The target is the molybdopterin synthase sulfur carrier subunit from Chloroflexota: MEAMSLNVRFFALYRERAGVSDESYTVPGDITVSSLVDIIRVRHPNLAPPEVSIVVAVNGDYASAEMKLLNGDDIALIPPVSGGLN

The starting antibody Fv, numbered sequentially along each chain: VH: EVQLVESGGGLVQPGRSLRLSCTASGFTFSDYAMSWVRQAPGKGLEWVAEIEIESLDFHTEYAESVKGRFTISRDDSKSIVYLQMNSLRTEDTALYYCTRNRLGDPSSFKEYFSAMEVWGKGTTVTVSS VL: DIQMTQSPSSVSASVGDRVTITCRASQSGFSVFNWYQQKPGKAPKLLIYAHDKLQSGVPSRFSGSGSGTDFTLTISSLQPEDFASYFCQQDYFGIYTFGGGTKVEME

In silico complex, binder last:
């Protein structure tokens, strides 16, 4: 199976905790959003508490955990904001 | 009644420091991110800094023009946001507004983002020899 | 750096006119645009947030539209109280950039 390279962008609180604004990941060509998040949490164990769901946006909109990622996708982790628990 | 009242402005020489305060009332201060926005005489608006709430580690963001010189902070027990301005320059001369940021709504990606929802009347900073 | 171009810088108009103000950002994606009104000697007032959402208490003659890098504020029928300056603003995850402003003046 061919691997692909995905670039992930970090913003605000997640940028602060990750220590970088973006980062490349070499992943299987059929990876899902949820599997990518698992990889990211391994590399950044202090990114978010285990009970916090990390929200992902792909190509300018929220992405489901089951969404399959493609080369060239614009991927961002969406940090929590004030008002998010309403 | 929601109110934001800025204070601490004045005339200072270049290279000196000044601390602005913004006293908030009429809302639960600790629930809201806060910002400073400035406006030079006869000019447009320039965002300066933002500070998030405690549950977001008081995360801060700064405009490039002030990064390294200005520090935003907050005291939730007093409902005050501060702007510490060091190494002041003549181009920092402006009316400084305190603002309360709109709460985000994560149910919609567009509404996740914020805006300056409530504004004070501002406090004037003049940096001149 | 995100750069914002707001146009026109001024417009002369009469009560009842349709006024359109545009704002262009150098980058798109993962951001929203807001619009503010400012009258002389007063603090700015939020009109439109999240591209096209009307702030509470703002008259429905104000509307926002656009996508990508190009966004527009429209005043469908200008009223006497609408002569003011208008600013667009981009929110990029807590980093804000204002446009240069548009002064709407009585013809």
């Amino acid at each position: 199976m061919e691997a692909m390279s995905l670039n992930v962008r970090f913003f605000a609180l997640y940028r602060e905790r990750a220590g970088v604004s973006d980062e490349s990941y070499t992943v299987p060509g059929d990876i899902t959003v949820s599997s990518l998040v698992d990889i990211i949490r391994v590399r950044h164990p202090n990114l978010a508490p285990p009970e916090v769901s990390i929200v992902v946006a792909v190509n300018g909109d929220y992405a489901s955990a089951e969404m399959k990622l493609l080369n060239g996708d614009d991927i961002a982790l969406i940090p929590p904001v004030s008002g998010g628990l309403n | 009644e929601v109110q934001l009242v800025e204070s601490g402005g004045g005339l200072v020489q270049p290279g000196r420091s000044l601390r602005l305060s913004c006293t908030a009332s009429g809302f639960t201060f600790s629930d809201y991110a806060m910002s400073w926005v400035r406006q030079a005489p006869g000019k447009g608006l320039e965002w300066v800094a933002e500070i998030e709430i405690e549950s977001l580690d008081f995360h801060t963001e700064y405009a490039e023009s002030v990064k390294g010189r200005f520090t935003i902070s907050r005291d939730d027990s007093k409902s005050i946001v501060y702007l510490q301005m060091n190494s002041l320059r003549t181009e920092d001369t402006a009316l400084y507004y305190c603002t309360r940021n709109r709460l985000g709504d994560p149910s919609s990606f567009k509404e996740y983002f914020s805006a300056m929802e409530v504004w004070g009347k501002g406090t004037t900073v003049t940096v001149s020899s | 750096d995100i750069q914002m171009t707001q146009s026109p810088s001024s417009v002369s108009a009469s009560v009842g006119d349709r006024v359109t103000i545009t704002c262009r950002a150098s980058q798109s994606g993962f951001s929203v645009f807001n619009w503010y009104q400012q009258k002389p000697g007063k603090a700015p007032k939020l009109l439109i947030y999240a591209h096209d959402k009307l702030q509470s208490g703002v008259p429905s003659r104000f509307s926002g539209s656009g996508s990508g890098t190009d966004f527009t504020l429209t005043i469908s029928s200008l009223q006497p109280e609408d002569f003011a300056s208008y600013f667009c603003q981009q929110d990029y995850f807590g980093i804000y950039t204002f446009g240069g402003g548009t002064k709407v003046e009585m013809e």

All structures and binding outcomes here come from computation, not experiment.

The first variant is heavy-chain S55E+Y112V. S55 in CDR-H2 has no stable target contact, while Y112 in CDR-H3 lies against target I78, P79 and V81 and hydrogen-bonds to the P79 backbone. The pair appears to improve predicted binding greatly and is kept. V112 retains target I78 and V81 without the hydrogen bond, and heavy-chain E55 and L56 reach target L85. This added packing may help, but neither mutation can be credited alone.

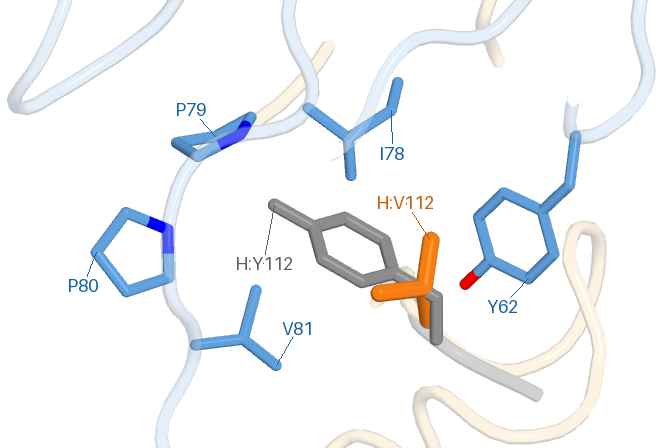
Heavy-chain Y112V, with the old side chain gray, the new one orange and target residues, including I78, P79 and V81, blue. These views use one predicted model apiece and draw its polar contacts as dashes; only those that persist from model to model count as bonds in the text.

Light-chain F93D replaces a CDR-L3 ring resting on target F11, I78 and P79. With it, the binder is expected to bind far less avidly, and F93 stays. The aspartate keeps target F11, hydrogen-bonds to the A12 backbone and forms a salt bridge with R15. In this background, those polar gains apparently fail to repay the packing lost here and elsewhere.

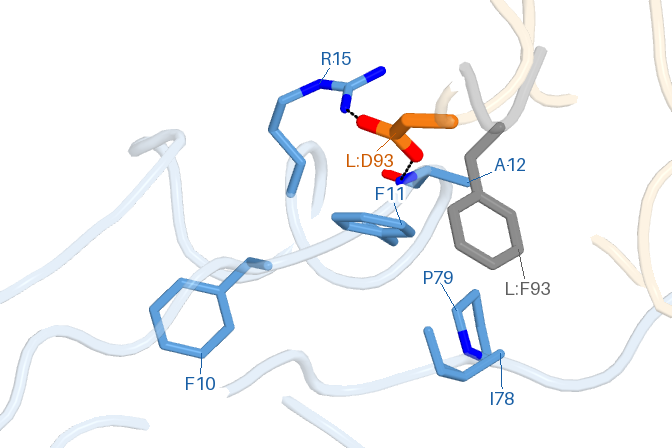
Light-chain F93D with target F11, A12, R15, I78 and P79.

Heavy-chain F113D alters a CDR-H3 residue with no persistent target contact. Compared with the best design so far, this binder shows a large loss of predicted affinity and is set aside. D113 makes no lasting contact either, but heavy-chain L103, P106 and F109 lose contacts with target S82, Y62 and A57, respectively, suggesting an indirect effect on loop shape.

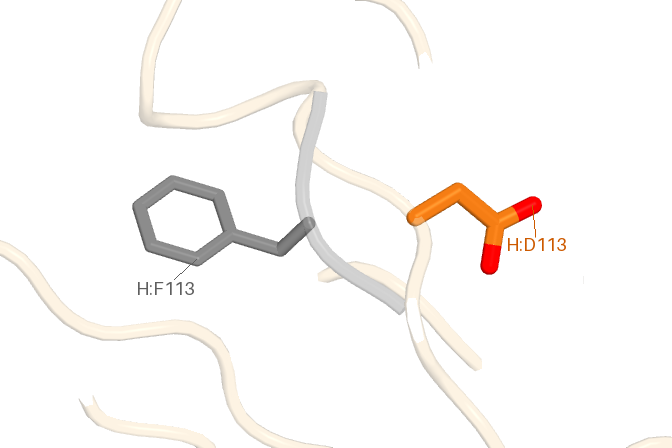
Heavy-chain F113D, with the old binder overlaid on the new pose and no target residue near enough to draw.

Heavy-chain K110P replaces another CDR-H3 residue lacking a regular partner. Upon this mutation, the complex is predicted to form much less readily, and K110 remains. The proline grazes target Y62 and hydrogen bonds to target S82 appear elsewhere, but the binder loses a hydrogen bond to Y62 and contacts with A57 and L85. Proline's restricted backbone may reposition the loop.

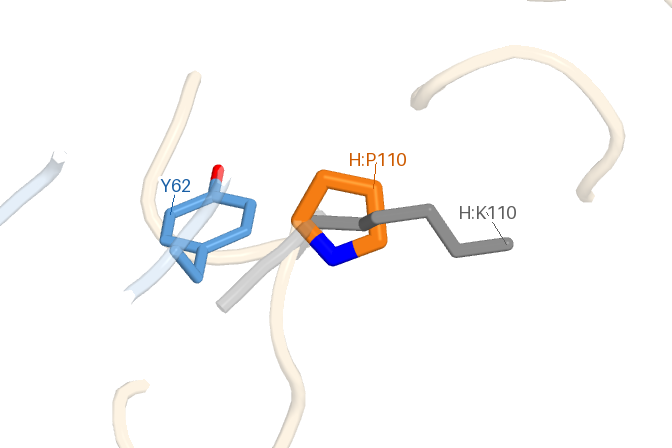
Heavy-chain K110P beside target Y62, with the old binder overlaid on the new pose.

The next variant combines heavy-chain G104Q+K110P+F113D with light-chain F93D. G104 in CDR-H3 shares a backbone hydrogen bond with target S82, and the other three start as described above. Versus the best design so far, this variant is predicted to be the stronger binder, and all four mutations are carried forward. Q104 keeps the bond and adds target G84, P110 meets target V55 and Y62, D113 brushes target V81, and D93 again engages target F11, A12 and R15. Three of these mutations are strongly unfavorable singly, so their effects seem to depend on one another or on Q104, perhaps through a reseated CDR-H3.

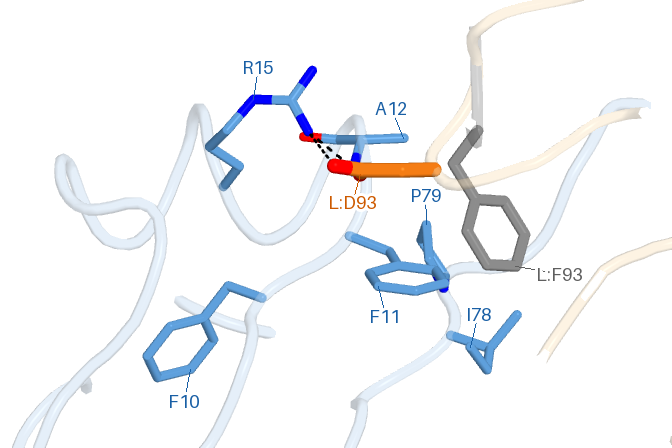
Light-chain F93D in the combined variant, with target F11, A12, R15 and I78.

Heavy-chain L56V+D57E alters CDR-H2, where L56 touches target L13, P80, V81 and L85, and D57 touches target L13 and pairs with R17. Computed binding is much lower, and the pair is dropped. The complex cannot be modelled reliably, so contacts offer no explanation.

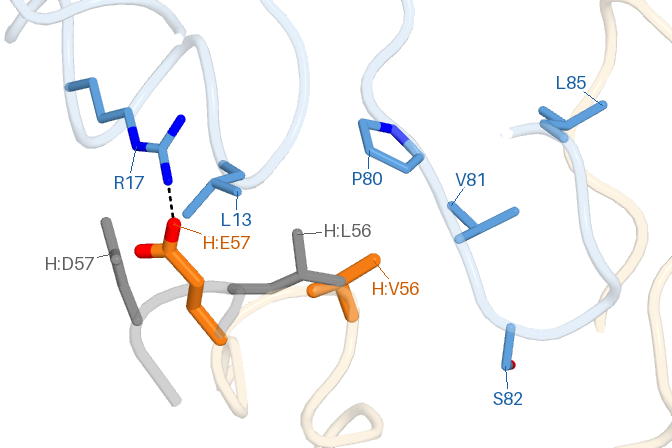
Heavy-chain L56V+D57E with target L13, R17, P80, V81 and L85.

Light-chain D93L removes the aspartate that contacts target F11, A12 and R15. It appears to impair predicted binding severely, and D93 stays. Leucine lies against target F11 and I78 but cannot make the hydrogen bond or salt bridge. With the altered CDR-H3, these polar links seem to outweigh hydrophobic contact, although the earlier background prefers phenylalanine to aspartate.

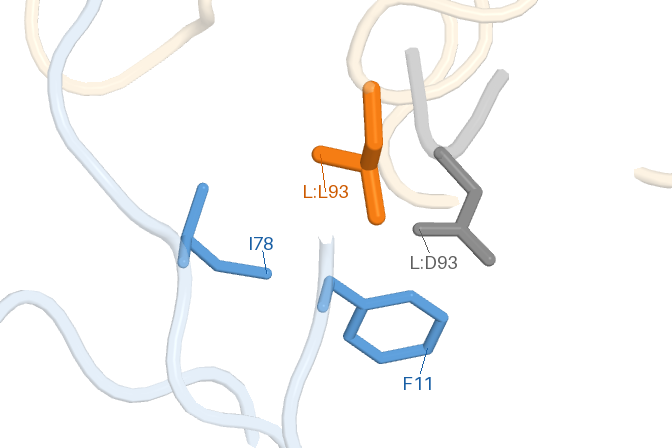
Light-chain D93L with target F11 and I78, the old binder overlaid on the new pose.

Heavy-chain Q104V replaces the glutamine that touches target G84 and bonds through its backbone to S82. With valine, the modelled binder may well bind less avidly, so Q104 is retained. The backbone bond survives, but packing shifts to target V81, and heavy-chain A33 loses a hydrogen bond to target S82. A short, branched side chain may fit this glycine-rich target tail less well.

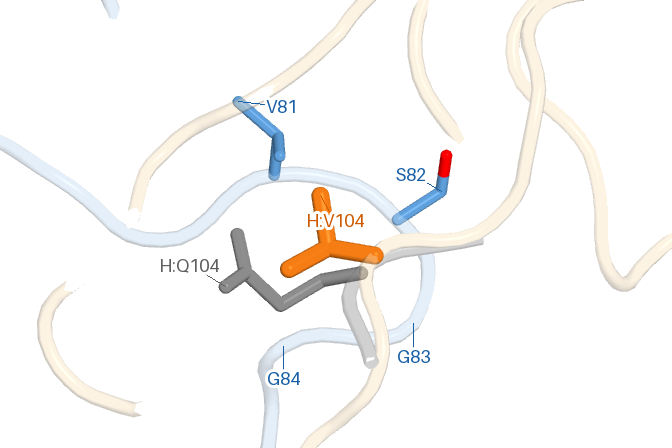
Heavy-chain Q104V with target V81, S82, G83 and G84.

Heavy-chain H59T changes a CDR-H2 histidine that sits against target A12, L13 and E16 and hydrogen-bonds to E16. Relative to the best design so far, the variant shows a large loss of computed affinity and is discarded. Threonine loses target L13 and the E16 bond, while light-chain D93 loses its links to target A12 and R15. The larger polar ring probably helps hold both chains against this helix.

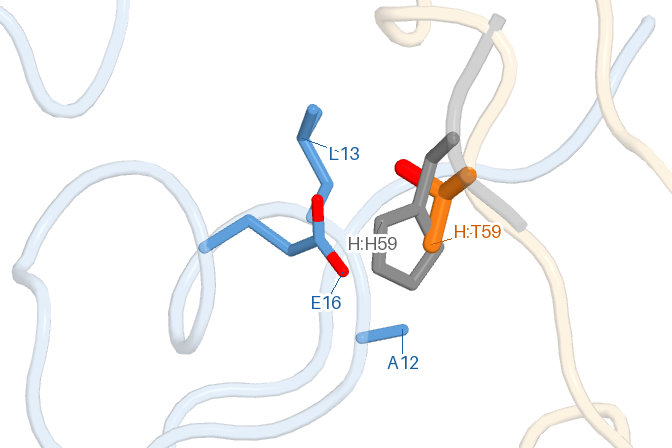
Heavy-chain H59T with target A12, L13 and E16.

Heavy-chain L56N puts an amide where leucine contacts target L13, P80, V81 and L85. The complex is then expected to form less readily, and leucine stays. Asparagine keeps only target L13, and heavy-chain D57 sits near the like charge of target E16. This hydrophobic patch likely prefers a nonpolar partner.

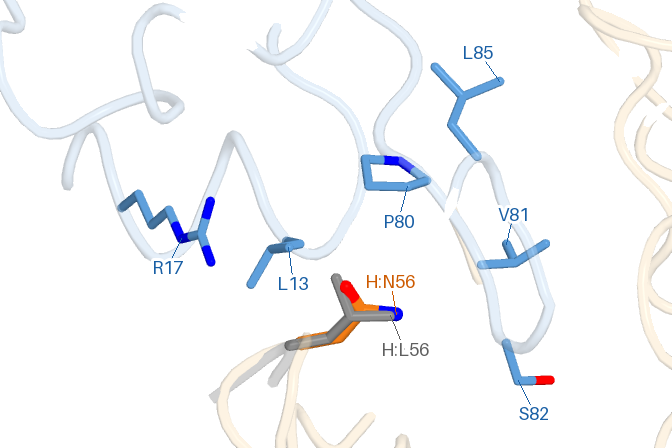
Heavy-chain L56N with target L13, P80, V81 and L85.

Heavy-chain E55D+Q104G+E111Y is combined with light-chain D93L. Beforehand, E55 touches target L85, Q104 target S82 and G84, E111 in CDR-H3 target Y62, and D93 target F11, A12 and R15. Against the best design so far, this is predicted to be a far weaker binder and is not kept. D55 makes a backbone-mediated hydrogen bond with target R17, Y111 reaches target S53, V55 and G84, and G104 keeps only its backbone bond. L93 again forfeits the polar links, which could account for much of the decline given its effect alone.

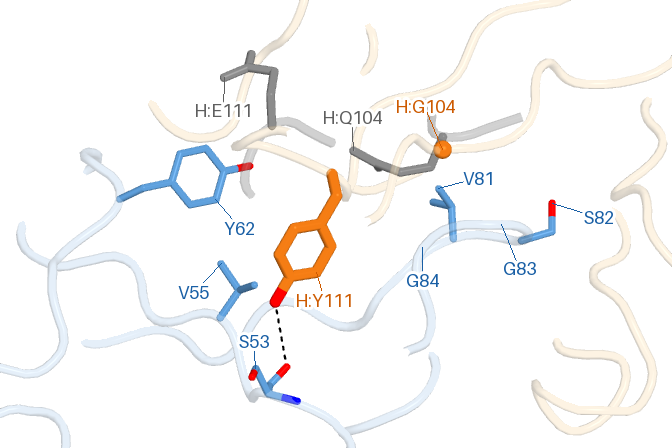
Heavy-chain Q104G+E111Y with target S53, V55, Y62, S82 and G84.

Heavy-chain D31I+Y32R+I53L+E55M spans CDR-H1 and CDR-H2. D31 and Y32 skim target S82, I53 rests on it, and E55 touches target L85. Predicted binding is much lower, and none of the four is adopted. No dependable bound arrangement emerges, and the cause cannot be assigned to one mutation.

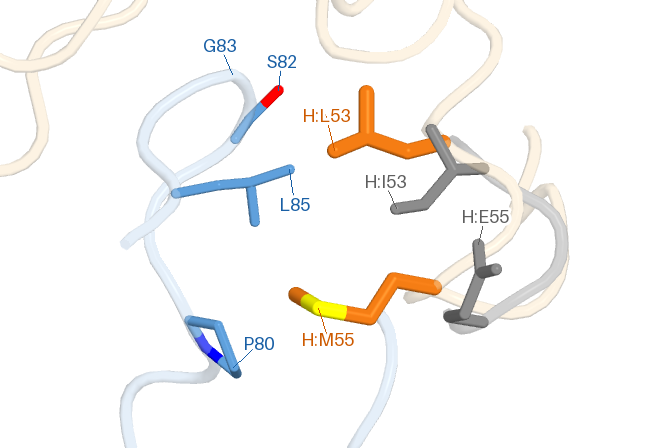
Heavy-chain I53L+E55M with target P80, S82, G83 and L85.

Heavy-chain Q104G, now alone, removes the side chain touching target G84. It appears to impair modelled binding, so glutamine stays. Glycine preserves the backbone bond to target S82 but, like valine, misses G84. Both results suggest that glutamine's reach along the tail contributes to the earlier four-mutation gain.

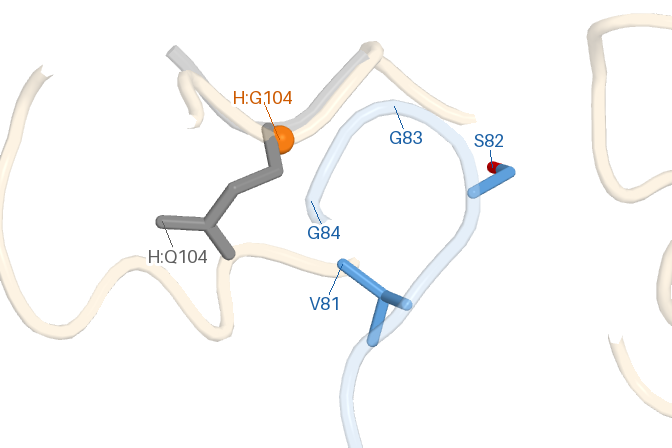
Heavy-chain Q104G with target V81, S82, G83 and G84.

Heavy-chain L103D replaces a CDR-H3 leucine lying against target S82 and G83. With it, the binder is expected to bind more avidly, and the mutation is kept. Aspartate itself only grazes target G83, but heavy-chain D31 gains backbone hydrogen bonds to target G83 and G84, while CDR-H2 gives up some packing on target V81 and L85. Removing leucine's bulk may let the tail settle against CDR-H1.

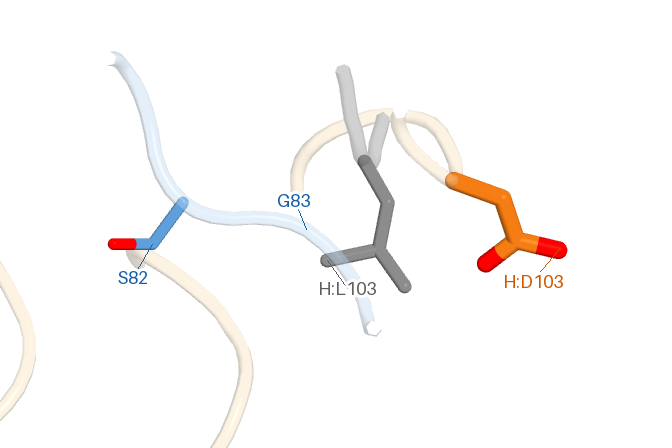
Heavy-chain L103D with target S82 and G83.

Heavy-chain Y32H+A33V+I53Y+Q104N changes residues around that tail. Y32 touches target G83 and G84, A33 and I53 engage target S82, and Q104 now contacts target V81 and G83. Compared with the best design so far, the variant shows a steep loss of predicted affinity and is dropped. Larger side chains at heavy-chain positions 33 and 53 might crowd the tail, but the modelled complex is too uncertain to tell.

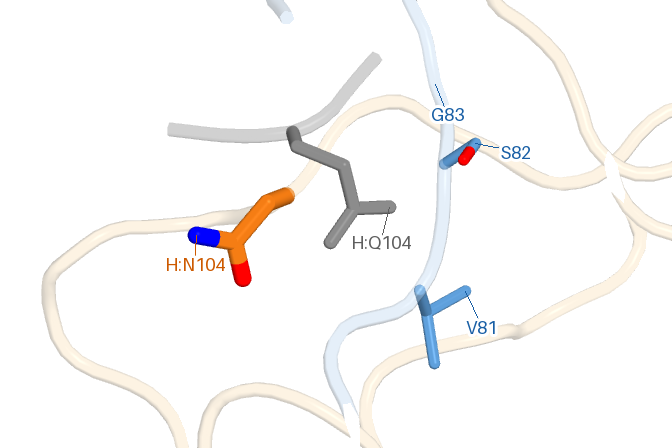
Heavy-chain Q104N with target V81, S82 and G83, the variant overlaid on the earlier design's pose.

Heavy-chain D57P is paired with light-chain F30I. D57 touches target L13 and pairs with R17 close to E16, while F30 in CDR-L1 covers target F11, A57, G60, Y62 and I78. Upon these mutations, the complex is predicted to form far less readily, and neither is retained. New contacts cannot be assigned with confidence, and removing either the charge or the aromatic ring could matter.

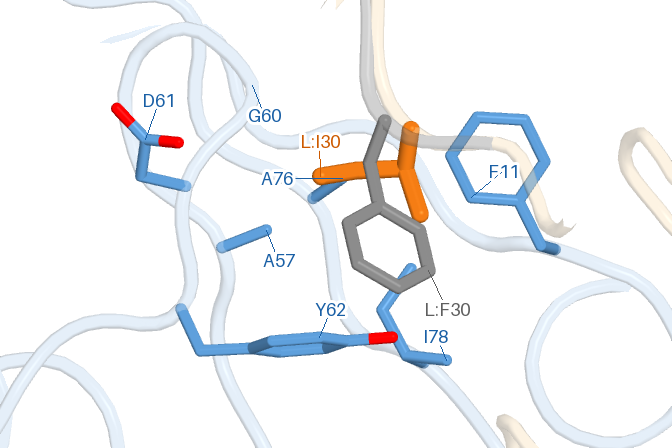
Light-chain F30I with target F11, A57, G60, Y62 and I78.

Heavy-chain Y32R is paired with light-chain F30R, replacing the rings that lie on target G83 and G84 and on the patch around target F11 and I78. Versus the best design so far, this variant is computed to be much the weaker binder and is set aside. Its placement on the target is unresolved, though flexible, charged arginines plausibly substitute poorly for flat aromatic surfaces.

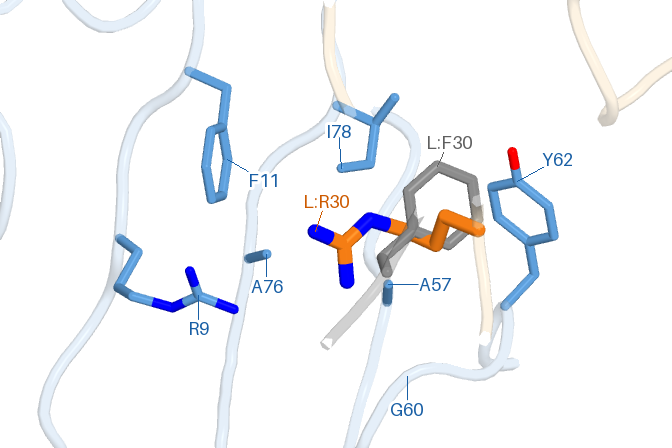
Light-chain F30R with target R9, F11, A57, Y62 and I78.

The best design overall carries heavy-chain S55E+L103D+G104Q+K110P+Y112V+F113D and light-chain F93D. Its interface is modelled confidently, and it is predicted to bind far better than the starting antibody.

Its sequence is: VH: EVQLVESGGGLVQPGRSLRLSCTASGFTFSDYAMSWVRQAPGKGLEWVAEIEIEELDFHTEYAESVKGRFTISRDDSKSIVYLQMNSLRTEDTALYYCTRNRDQDPSSFPEVDSAMEVWGKGTTVTVSS VL: DIQMTQSPSSVSASVGDRVTITCRASQSGFSVFNWYQQKPGKAPKLLIYAHDKLQSGVPSRFSGSGSGTDFTLTISSLQPEDFASYFCQQDYDGIYTFGGGTKVEME

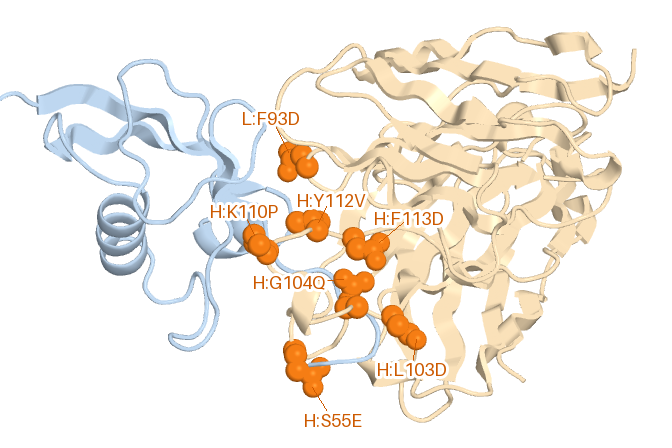
The whole final complex, with the target pale blue, the binder pale orange and side chains that differ from the start as orange spheres.

The predictions favor a binder that holds the target's tail, S82 to G84, through backbone hydrogen bonds from heavy-chain positions 31, 33 and 104, with Y32, E52 and I53 alongside. Here they prefer glutamine to glycine or valine at heavy-chain 104, and aspartate to leucine at 103.

Around the target helix from L13 to R17, they favor hydrophobic leucine at heavy-chain 56 and hydrogen-bonding histidine at 59, with acidic heavy-chain D57 and E61 facing target R17 and R15. Aromatic light-chain F30 and Y92 cover the surface around target F11, and heavy-chain residues 109 to 112 cover target V55 and Y62. Light-chain D93, which pairs with target R15, and heavy-chain P110 and D113 are favored as part of a set with heavy-chain Q104, but not when introduced singly.

The predictions argue against shrinking heavy-chain H59, making heavy-chain L56 polar, or exchanging light-chain D93 for leucine once that set is in place. They also disfavor every tested combination that replaces heavy-chain Y32, I53 or D57 or light-chain F30, although none of those positions is tested alone.